# Reading the interface between a nanobody and a heavy-metal-associated domain

The target is a heavy-metal-associated domain-containing protein from Lacibacter, possibly just one domain of it.

Target sequence: MIELFKTNVDDVSAKEYLIRLLEQFFPDCRITIDMHDCDKVLRLEGLNVQPETVKQLVREKGFHCNELH

The binder is a 125-residue nanobody with three binding loops, CDR1 to CDR3.

Starting sequence: QVQLVESGGGVVQTGDSLMLSCTVSGHTSDIVAMGWFRQTPRKQREFVAAIGSLGNPKIYGNSVKGRFTVSRDNAKNMVYLRMNSLKPEDTAVYFCAVTDEPRGPVRDPSSYDYWGQGTQVTVSS

Here is the predicted structure of the unmutated complex.
Amino acid sequence: MIELFKTNVDDVSAKEYLIRLLEQFFPDCRITIDMHDCDKVLRLEGLNVQPETVKQLVREKGFHCNELH
Amino acid sequence: QVQLVESGGGVVQTGDSLMLSCTVSGHTSDIVAMGWFRQTPRKQREFVAAIGSLGNPKIYGNSVKGRFTVSRDNAKNMVYLRMNSLKPEDTAVYFCAVTDEPRGPVRDPSSYDYWGQGTQVTVSS
């Protein structure tokens, strides 16, 4: 299962922190953020990804996060 | 610089409910995750539940899913574990734990920096 999200993550420190935070709660997922993409796409690949939880964690840190179709 | 105190343990009967509380004090502003673990004398510390600092996500161990609920009260710096449908197998010392860094999976005790002293829960047949 792959979940994709549009974000506004705009610096490497924020990217690295968010990936560590998400790995804490989704340790079996492969997690990337493509900062060169215009949508700054966050990608989670794995089992038991809950999109509402991902959005909440990212938004808690002050970033936009919306599911991509 | 973070102190944790568990309360609410006791002796109950099979099928009863019990709620544990964890009071978190000291430097609490950086906490990212809070967890409950339990220990019997012959086993490694078992993951029970975890909760993110703002109340989500909530993660449960397989043996308690559907019976236990973790929650928190941000205003009181309290974390709760409501335990329903208790079984003798739930008998253990229950520990509250927190971490201020995302250093590893919430199910892993080594991910947590601060621990309480524990509270005993005993479930009689």
């Amino acid at each position: 299962m792959i979940e994709l999200f549009k974000t506004n993550v705009d610096d490497v420190s924020a990217k690295e922190y968010l990936i560590r935070l998400l790995e804490q709660f989704f340790p079996d997922c492969r997690i990337t953020i493509d900062m060169h993409d215009c949508d700054k796409v966050l990608r989670l690949e794995g089992l038991n990804v809950q999109p509402e939880t991902v959005k909440q964690l990212v938004r808690e840190k002050g970033f936009h996060c919306n599911e991509l179709h | 610089q973070v102190q944790l105190v568990e309360s609410g343990g006791g002796v109950v009967q099979t099928g009863d409910s019990l709620m544990l509380s964890c009071t978190v004090s000291g430097h609490t502003s950086d906490i990212v995750a809070m967890g409950w673990f339990r220990q019997t004398p012959r086993k490694q510390r078992e993951f029970v539940a975890a909760i993110g600092s703002l109340g989500n996500p909530k993660i449960y161990g397989n043996s308690v899913k559907g019976r236990f609920t973790v929650s928190r009260d941000n205003a009181k710096n309290m974390v709760y574990l409501r335990m329903n449908s208790l079984k003798p197998e739930d008998t253990a010392v229950y520990f509250c734990a927190v971490t201020d860094e995302p250093r590893g999976p919430v199910r892993d005790p080594s991910s947590y920096d601060y621990w309480g002293q524990g509270t005993q829960v005993t479930v009689s047949s």

Numbering runs sequentially along each chain rather than by an antibody scheme. All structures and binding effects here are computed, not measured.

The site spans two helical stretches of the target, Tyr17 to Phe25 and Thr53 to Lys61, plus Pro27 in a loop. Each step alters the running best, initially the starting design.

## CDR2 and the surface around the target's Phe25

Would you agree that Gly52Ala/Ile59Asn improves on the running best? The prediction disagrees: binding is far worse. Both original CDR2 residues only graze the target's Phe25, yet the variant has no reliable docked position. Alanine may crowd the loop, or asparagine may be too polar beside an aromatic ring; the pair cannot tell us which.

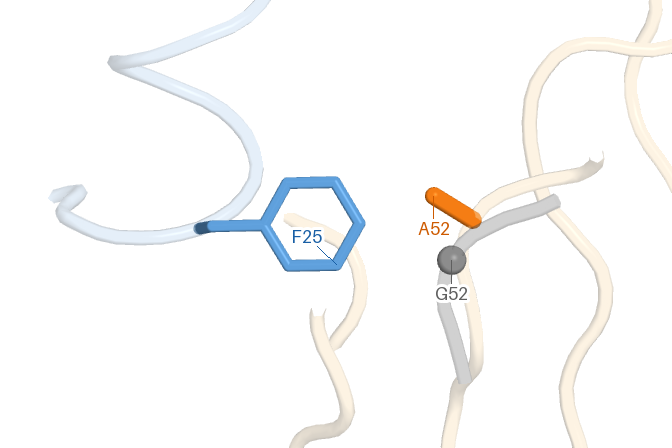
Gly52Ala near the target's Phe25, with old side chains in gray, new ones in orange and target residues in blue. The close-ups each come from a single predicted structure, whose polar contacts are dashed; a bond that most other predictions lack is treated as absent in the text.

After Pro57Gly, how well does the nanobody bind? Probably far less well, by the prediction. Its Pro57 rests against the target's Phe25, Thr53 and Leu57, whereas the glycine variant cannot be placed with confidence. Glycine removes a nonpolar ring and frees the backbone, and both losses could matter.

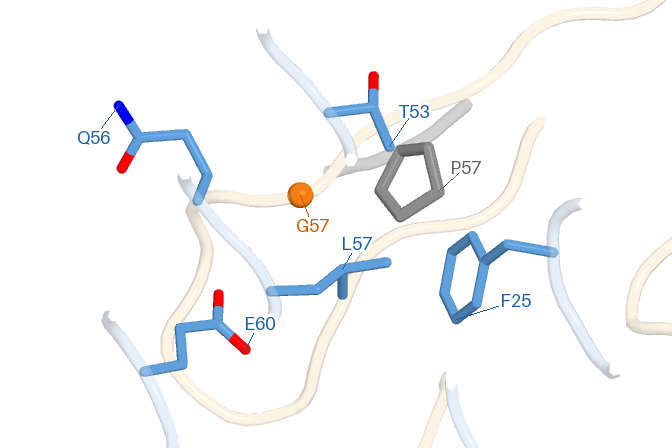
Pro57Gly with the target's Phe25, Thr53, Gln56, Leu57 and Glu60.

Does Asn56Ser/Pro57Phe weaken or strengthen binding? It is predicted to weaken it greatly, leaving no convincing complex. The binder's Asn56 only brushes the target's Gln56 and Leu57, so suspicion falls on losing the well-packed proline, though the changes are not separated.

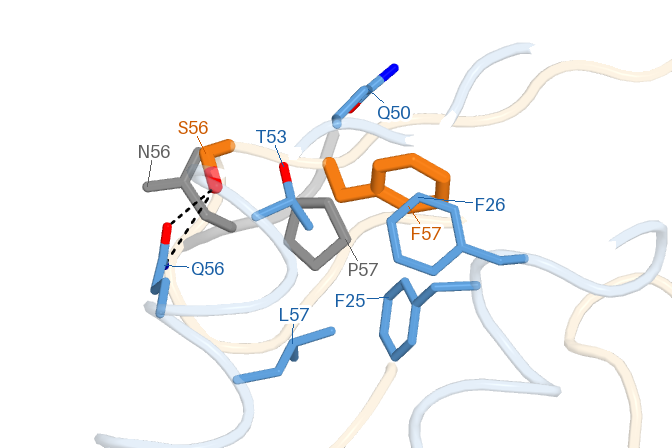
Asn56Ser/Pro57Phe among target residues including Phe25, Thr53, Gln56 and Leu57.

## CDR1 and CDR3 along the helix carrying Gln24

Can you judge whether Ala33Lys/Pro102Thr makes a better or a worse binder? A much worse one in the model, with no dependable placement. In CDR3, Pro102 lies against the target's Tyr17, Arg20, Leu21 and Gln24, while Ala33 in CDR1 skims Gln24 and Phe25. Threonine may fit the proline's seat poorly, and a long, charged lysine may find no room.

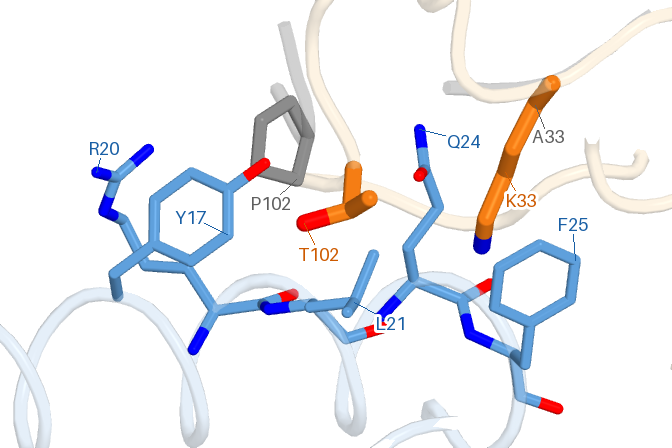
Ala33Lys/Pro102Thr laid onto the earlier pose, with the target's Tyr17, Arg20, Leu21, Gln24 and Phe25.

True or false: Met34Ala would outperform the running best? True, it is predicted to bind better, and it becomes the running best. Neither residue at this CDR1 position keeps steady contact with the target, so contacts do not explain the gain. This side chain usually points into a nanobody's core, and shrinking it might let the loops settle differently.

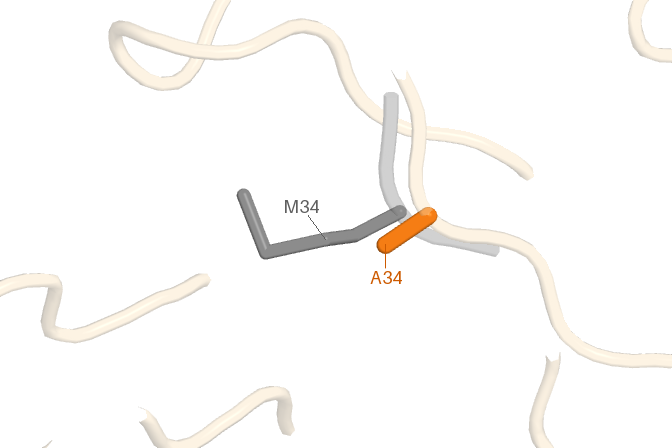
Met34Ala, with no target residue close enough to draw.

Does the Glu101Asp variant lose affinity? Yes, predicted affinity falls. The binder's Glu101 hardly touches the target's Gln24, while the shorter aspartate forms a salt bridge with Arg20, and the binder's Ile59 gains packing on Phe25. The added contacts do not account for the loss, although exposed salt bridges often yield little because water competes for both charges.

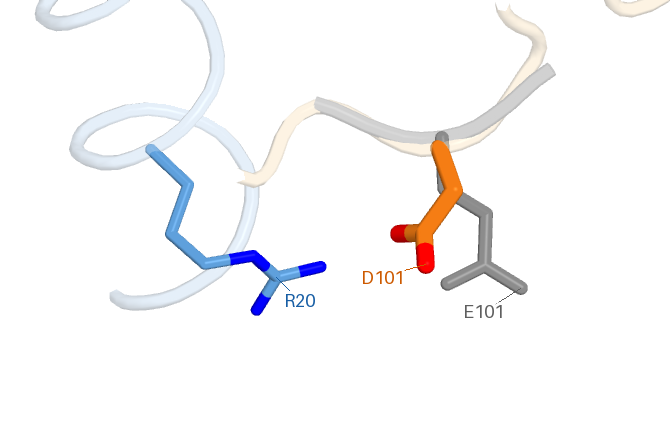
Glu101Asp beside the target's Arg20.

Would you agree that Pro105Phe makes a better binder? The model disagrees and predicts a worse one. Both residues lie against the target's Pro27, and the binder's Val32, Leu54 and Ile59 gain packing on Leu21, Gln56 and Phe25, respectively. However, its Gly104 loses a backbone hydrogen bond to Gln24, hinting that CDR3 shifts without the proline.

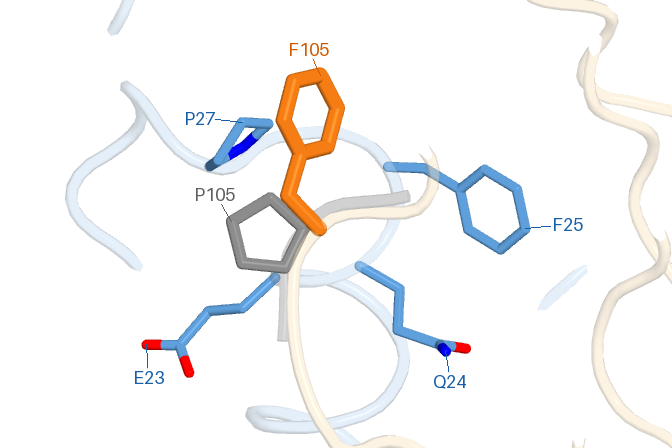
Pro105Phe with the target's Glu23, Gln24, Phe25 and Pro27.

## CDR2 and CDR3 across the two helices

After Leu54Arg/Arg103Gln, how well does the nanobody bind? Better than before, the prediction says, and both changes are carried forward. Binder residue 54 still leans on the target's Glu60, and residue 103 still only grazes Gln24. A positive charge may be welcome near Glu60 and less so near the target's Arg20, but no new salt bridge appears, and neither change can take the credit alone.

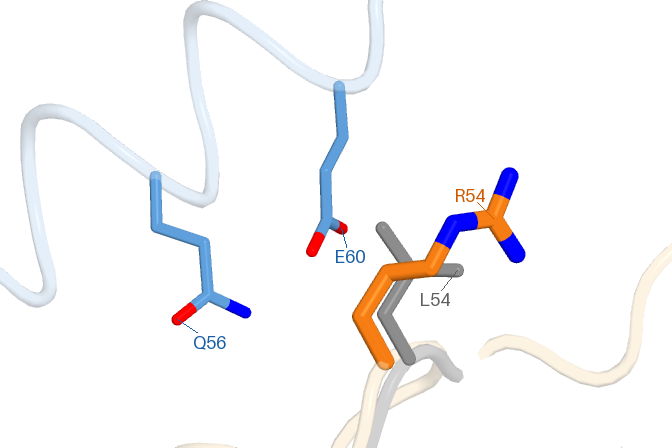
Leu54Arg beside the target's Gln56 and Glu60.

Does Pro102Leu/Val106Leu weaken or strengthen binding? Modelled binding weakens sharply, and no trustworthy pose remains. In the running best, Pro102 adds a backbone hydrogen bond with the target's Arg20 to its packing. The binder's Val106 sits against Gln24 and Phe25 and bonds backbone to backbone with Gln24. Leucine keeps both positions hydrophobic, so shape seems to matter at one or both.

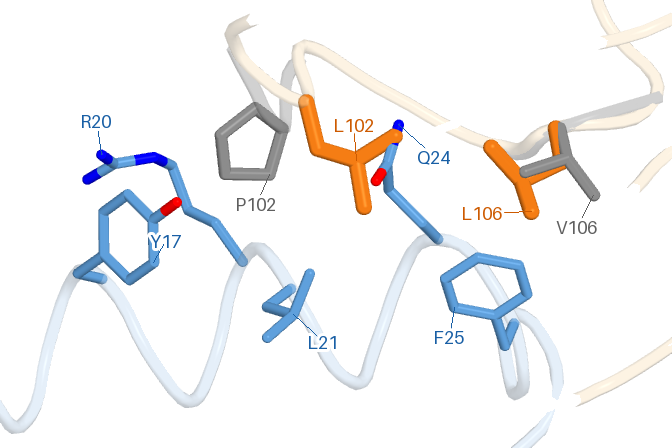
Pro102Leu/Val106Leu laid onto the earlier pose, with the target's Tyr17, Arg20, Leu21, Gln24 and Phe25.

Would you say Thr99Ser makes a better or a worse binder? Neither: predicted binding stays comparable, and the change is not kept. Both side chains barely reach the target's Gln24, so the CDR3 threonine's extra methyl group seems dispensable. The binder's Ile59 again packs on Phe25, without evident benefit.

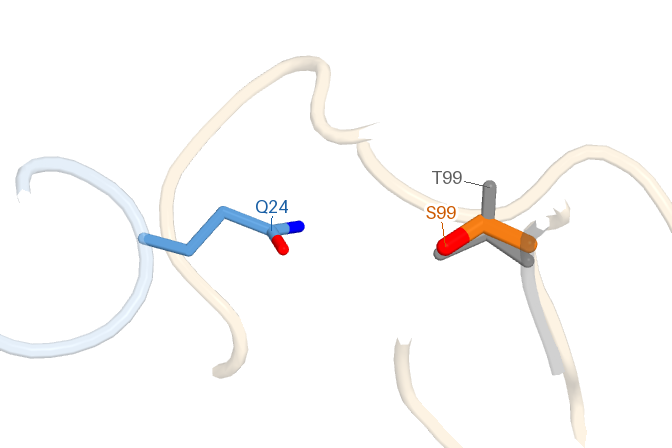
Thr99Ser near the target's Gln24.

True or false: Gly52Asn/Pro102Arg would outperform the running best? False, it is predicted to fall far short, with no credible docking. Asparagine adds bulk where the binder's glycine skims the target's Phe25. Arginine replaces the snug proline with a flexible positive side chain near the target's Arg20, which could repel it. Either change might be responsible.

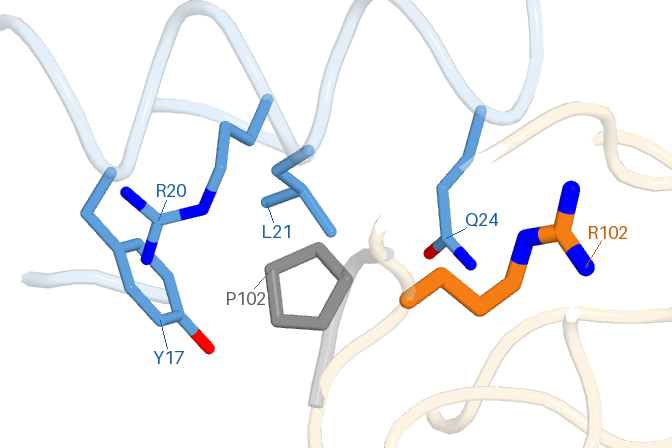
Pro102Arg laid onto the earlier pose, with the target's Tyr17, Arg20, Leu21 and Gln24.

## Around the target's Gln24 and Phe25

Does the Val32Asp variant lose affinity? No, it gains predicted affinity and becomes the running best. The CDR1 valine only brushes the target's Tyr17, Leu21, Gln24 and Phe25, whereas aspartate hydrogen-bonds to Gln24, plausibly a better use of a position facing a polar residue. The binder's Ile59 also settles on Phe25. The gain comes despite two lost hydrogen bonds, from the binder's Ser53 to Glu60 and from its Gly104 to Gln24.

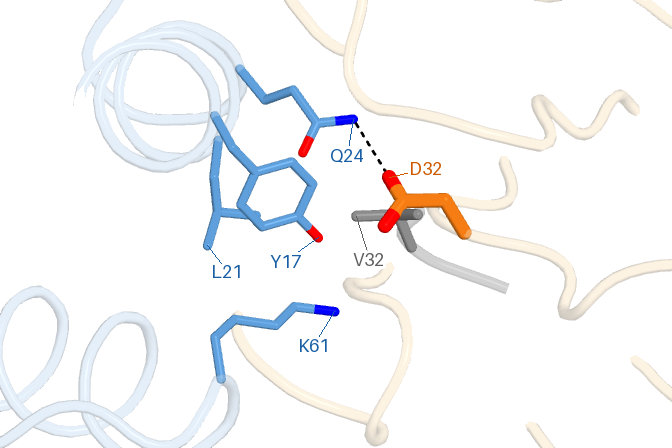
Val32Asp with the target's Tyr17, Leu21, Gln24 and Lys61.

Would you agree that Val106Ile improves binding? The prediction disagrees, and by a wide margin. Isoleucine keeps valine's backbone bond to the target's Gln24 and its packing on Gln24 and Phe25, and the binder's Glu101 even gains a salt bridge with Arg20. The contacts leave the drop unexplained; perhaps the space is too tight for an extra carbon.

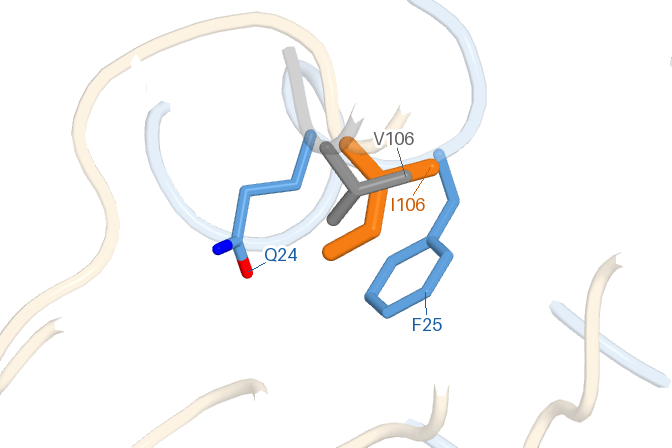
Val106Ile against the target's Gln24 and Phe25.

After Pro57Leu, how well does the nanobody bind? Far less well, according to the model. Leucine touches the same target residues as proline: Phe25, Thr53 and Leu57. With glycine and phenylalanine also faring badly here, the likely requirement is proline's compact shape or its restraint of the CDR2 backbone.

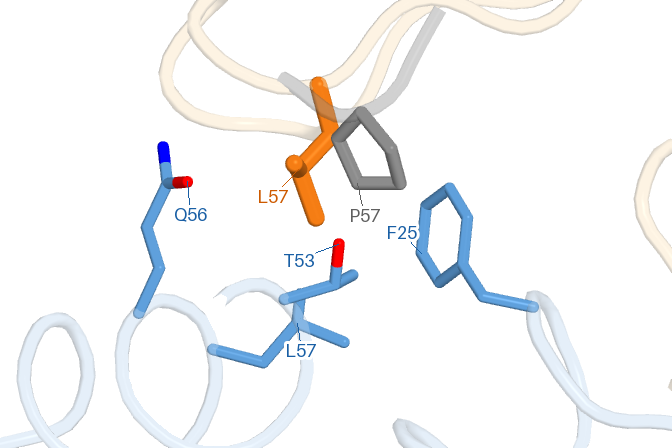
Pro57Leu with the target's Phe25, Thr53, Gln56 and Leu57.

## The three loops, from rim to center

Does Ser29Phe weaken or strengthen binding? Neither: the prediction holds about steady, and serine stays. This CDR1 position makes no lasting contact with the target in either form, so the aromatic ring apparently has nothing there to pack against.

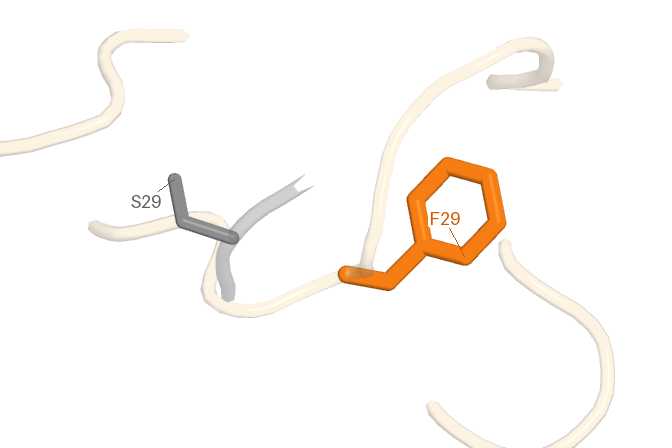
Ser29Phe, with the old binder laid onto the new pose and no target residue close enough to draw.

Can you judge whether Thr99Gly/Gln103Tyr makes a better or a worse binder? A far worse one by prediction, with no settled position on the target. Both original residues touch the target's Gln24 only lightly. Glycine could slacken CDR3, or tyrosine could crowd it; serine's being tolerated at 99 does not tell us whether glycine would be.

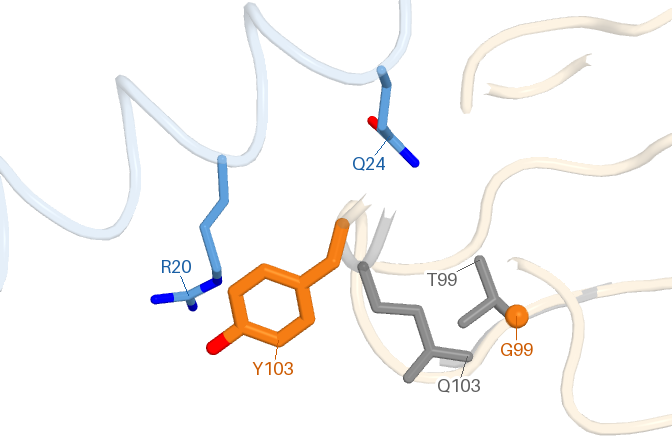
Thr99Gly/Gln103Tyr laid onto the earlier pose, with the target's Arg20 and Gln24.

True or false: Pro105Val would outperform the running best? False, its computed binding is much poorer. Valine still meets the target's Pro27, as phenylalanine did, so contacts offer no explanation. Since both a small and a large hydrophobic replacement do worse, the proline probably helps by holding CDR3 in shape.

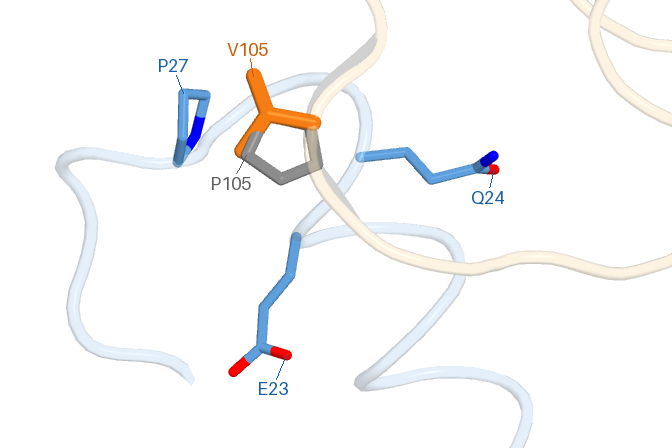
Pro105Val with the target's Glu23, Gln24 and Pro27.

Does the Asp32Thr/Pro57Ala variant lose affinity? Yes, a great deal of predicted affinity is lost. Threonine gives up the hydrogen bond to the target's Gln24, merely grazing it and Tyr17. Alanine leaves Phe25 and Thr53 and packs on Gln56 and Leu57, while the binder's Pro102 loses its packing on Gln24. Binder residues 53, 54, 56 and 57 all gain backbone hydrogen bonds to Glu60. The nanobody seems to slide toward Glu60, and the new bonds do not make up for the losses.

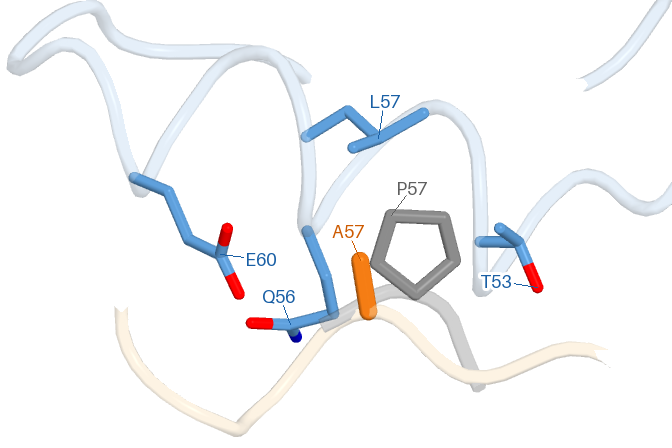
Pro57Ala, with the old binder laid onto the new pose, beside the target's Thr53, Gln56, Leu57 and Glu60.

Would you agree that Gly104Thr makes a better binder? The model disagrees: binding is far worse, and the complex cannot be placed reliably. The binder's Gly104 by now hardly touches the target's Gln24, so lost contact is an unlikely cause. Glycine can adopt backbone angles that threonine resists, which this CDR3 turn may need.

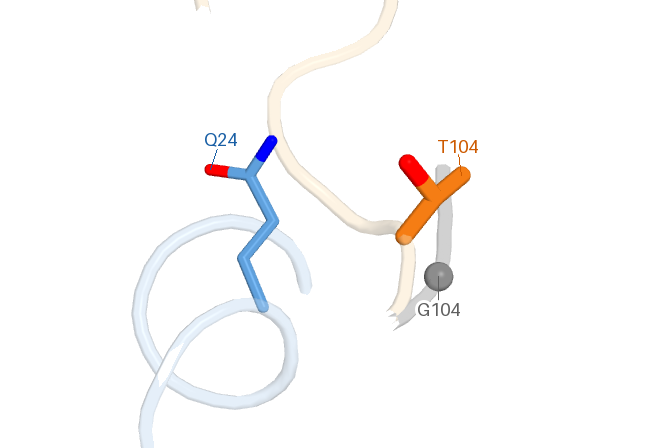
Gly104Thr laid onto the earlier pose, near the target's Gln24.

## What this target wants from a binder

The best design overall carries Val32Asp/Met34Ala/Leu54Arg/Arg103Gln. It is predicted to bind far better than the start, with a confidently modelled interface.

Final sequence: QVQLVESGGGVVQTGDSLMLSCTVSGHTSDIDAAGWFRQTPRKQREFVAAIGSRGNPKIYGNSVKGRFTVSRDNAKNMVYLRMNSLKPEDTAVYFCAVTDEPQGPVRDPSSYDYWGQGTQVTVSS

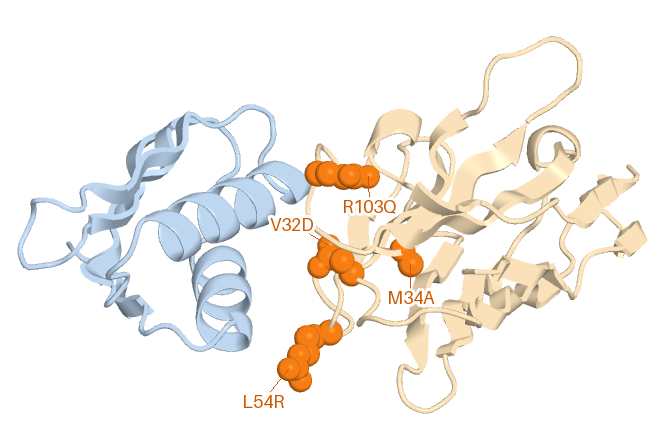
The whole final complex, with the target in pale blue, the binder in pale orange and side chains that differ from the start as orange spheres.

The predictions favor compact nonpolar binder residues on the target's helices: Pro57 on Phe25, Thr53 and Leu57, and Val106 on Gln24 and Phe25, with its backbone bonded to Gln24. Ile59 adds packing on Phe25. Pro102 covers Tyr17, Arg20, Leu21 and Gln24, though it is only ever replaced alongside another change. Pro105, against the target's Pro27, and Gly104 appear to shape CDR3.

Around this center, the predictions favor a hydrogen-bonding aspartate at binder position 32 for the target's Gln24, a small alanine at 34, and arginine at 54, near Glu60, paired with glutamine at 103.

They argue against replacing these prolines or Gly104, enlarging Val106, and trading contact with Gln24 and Phe25 for bonds to Glu60. Added contacts alone are a poor guide, since both variants that gain a salt bridge to the target's Arg20 are predicted to bind worse.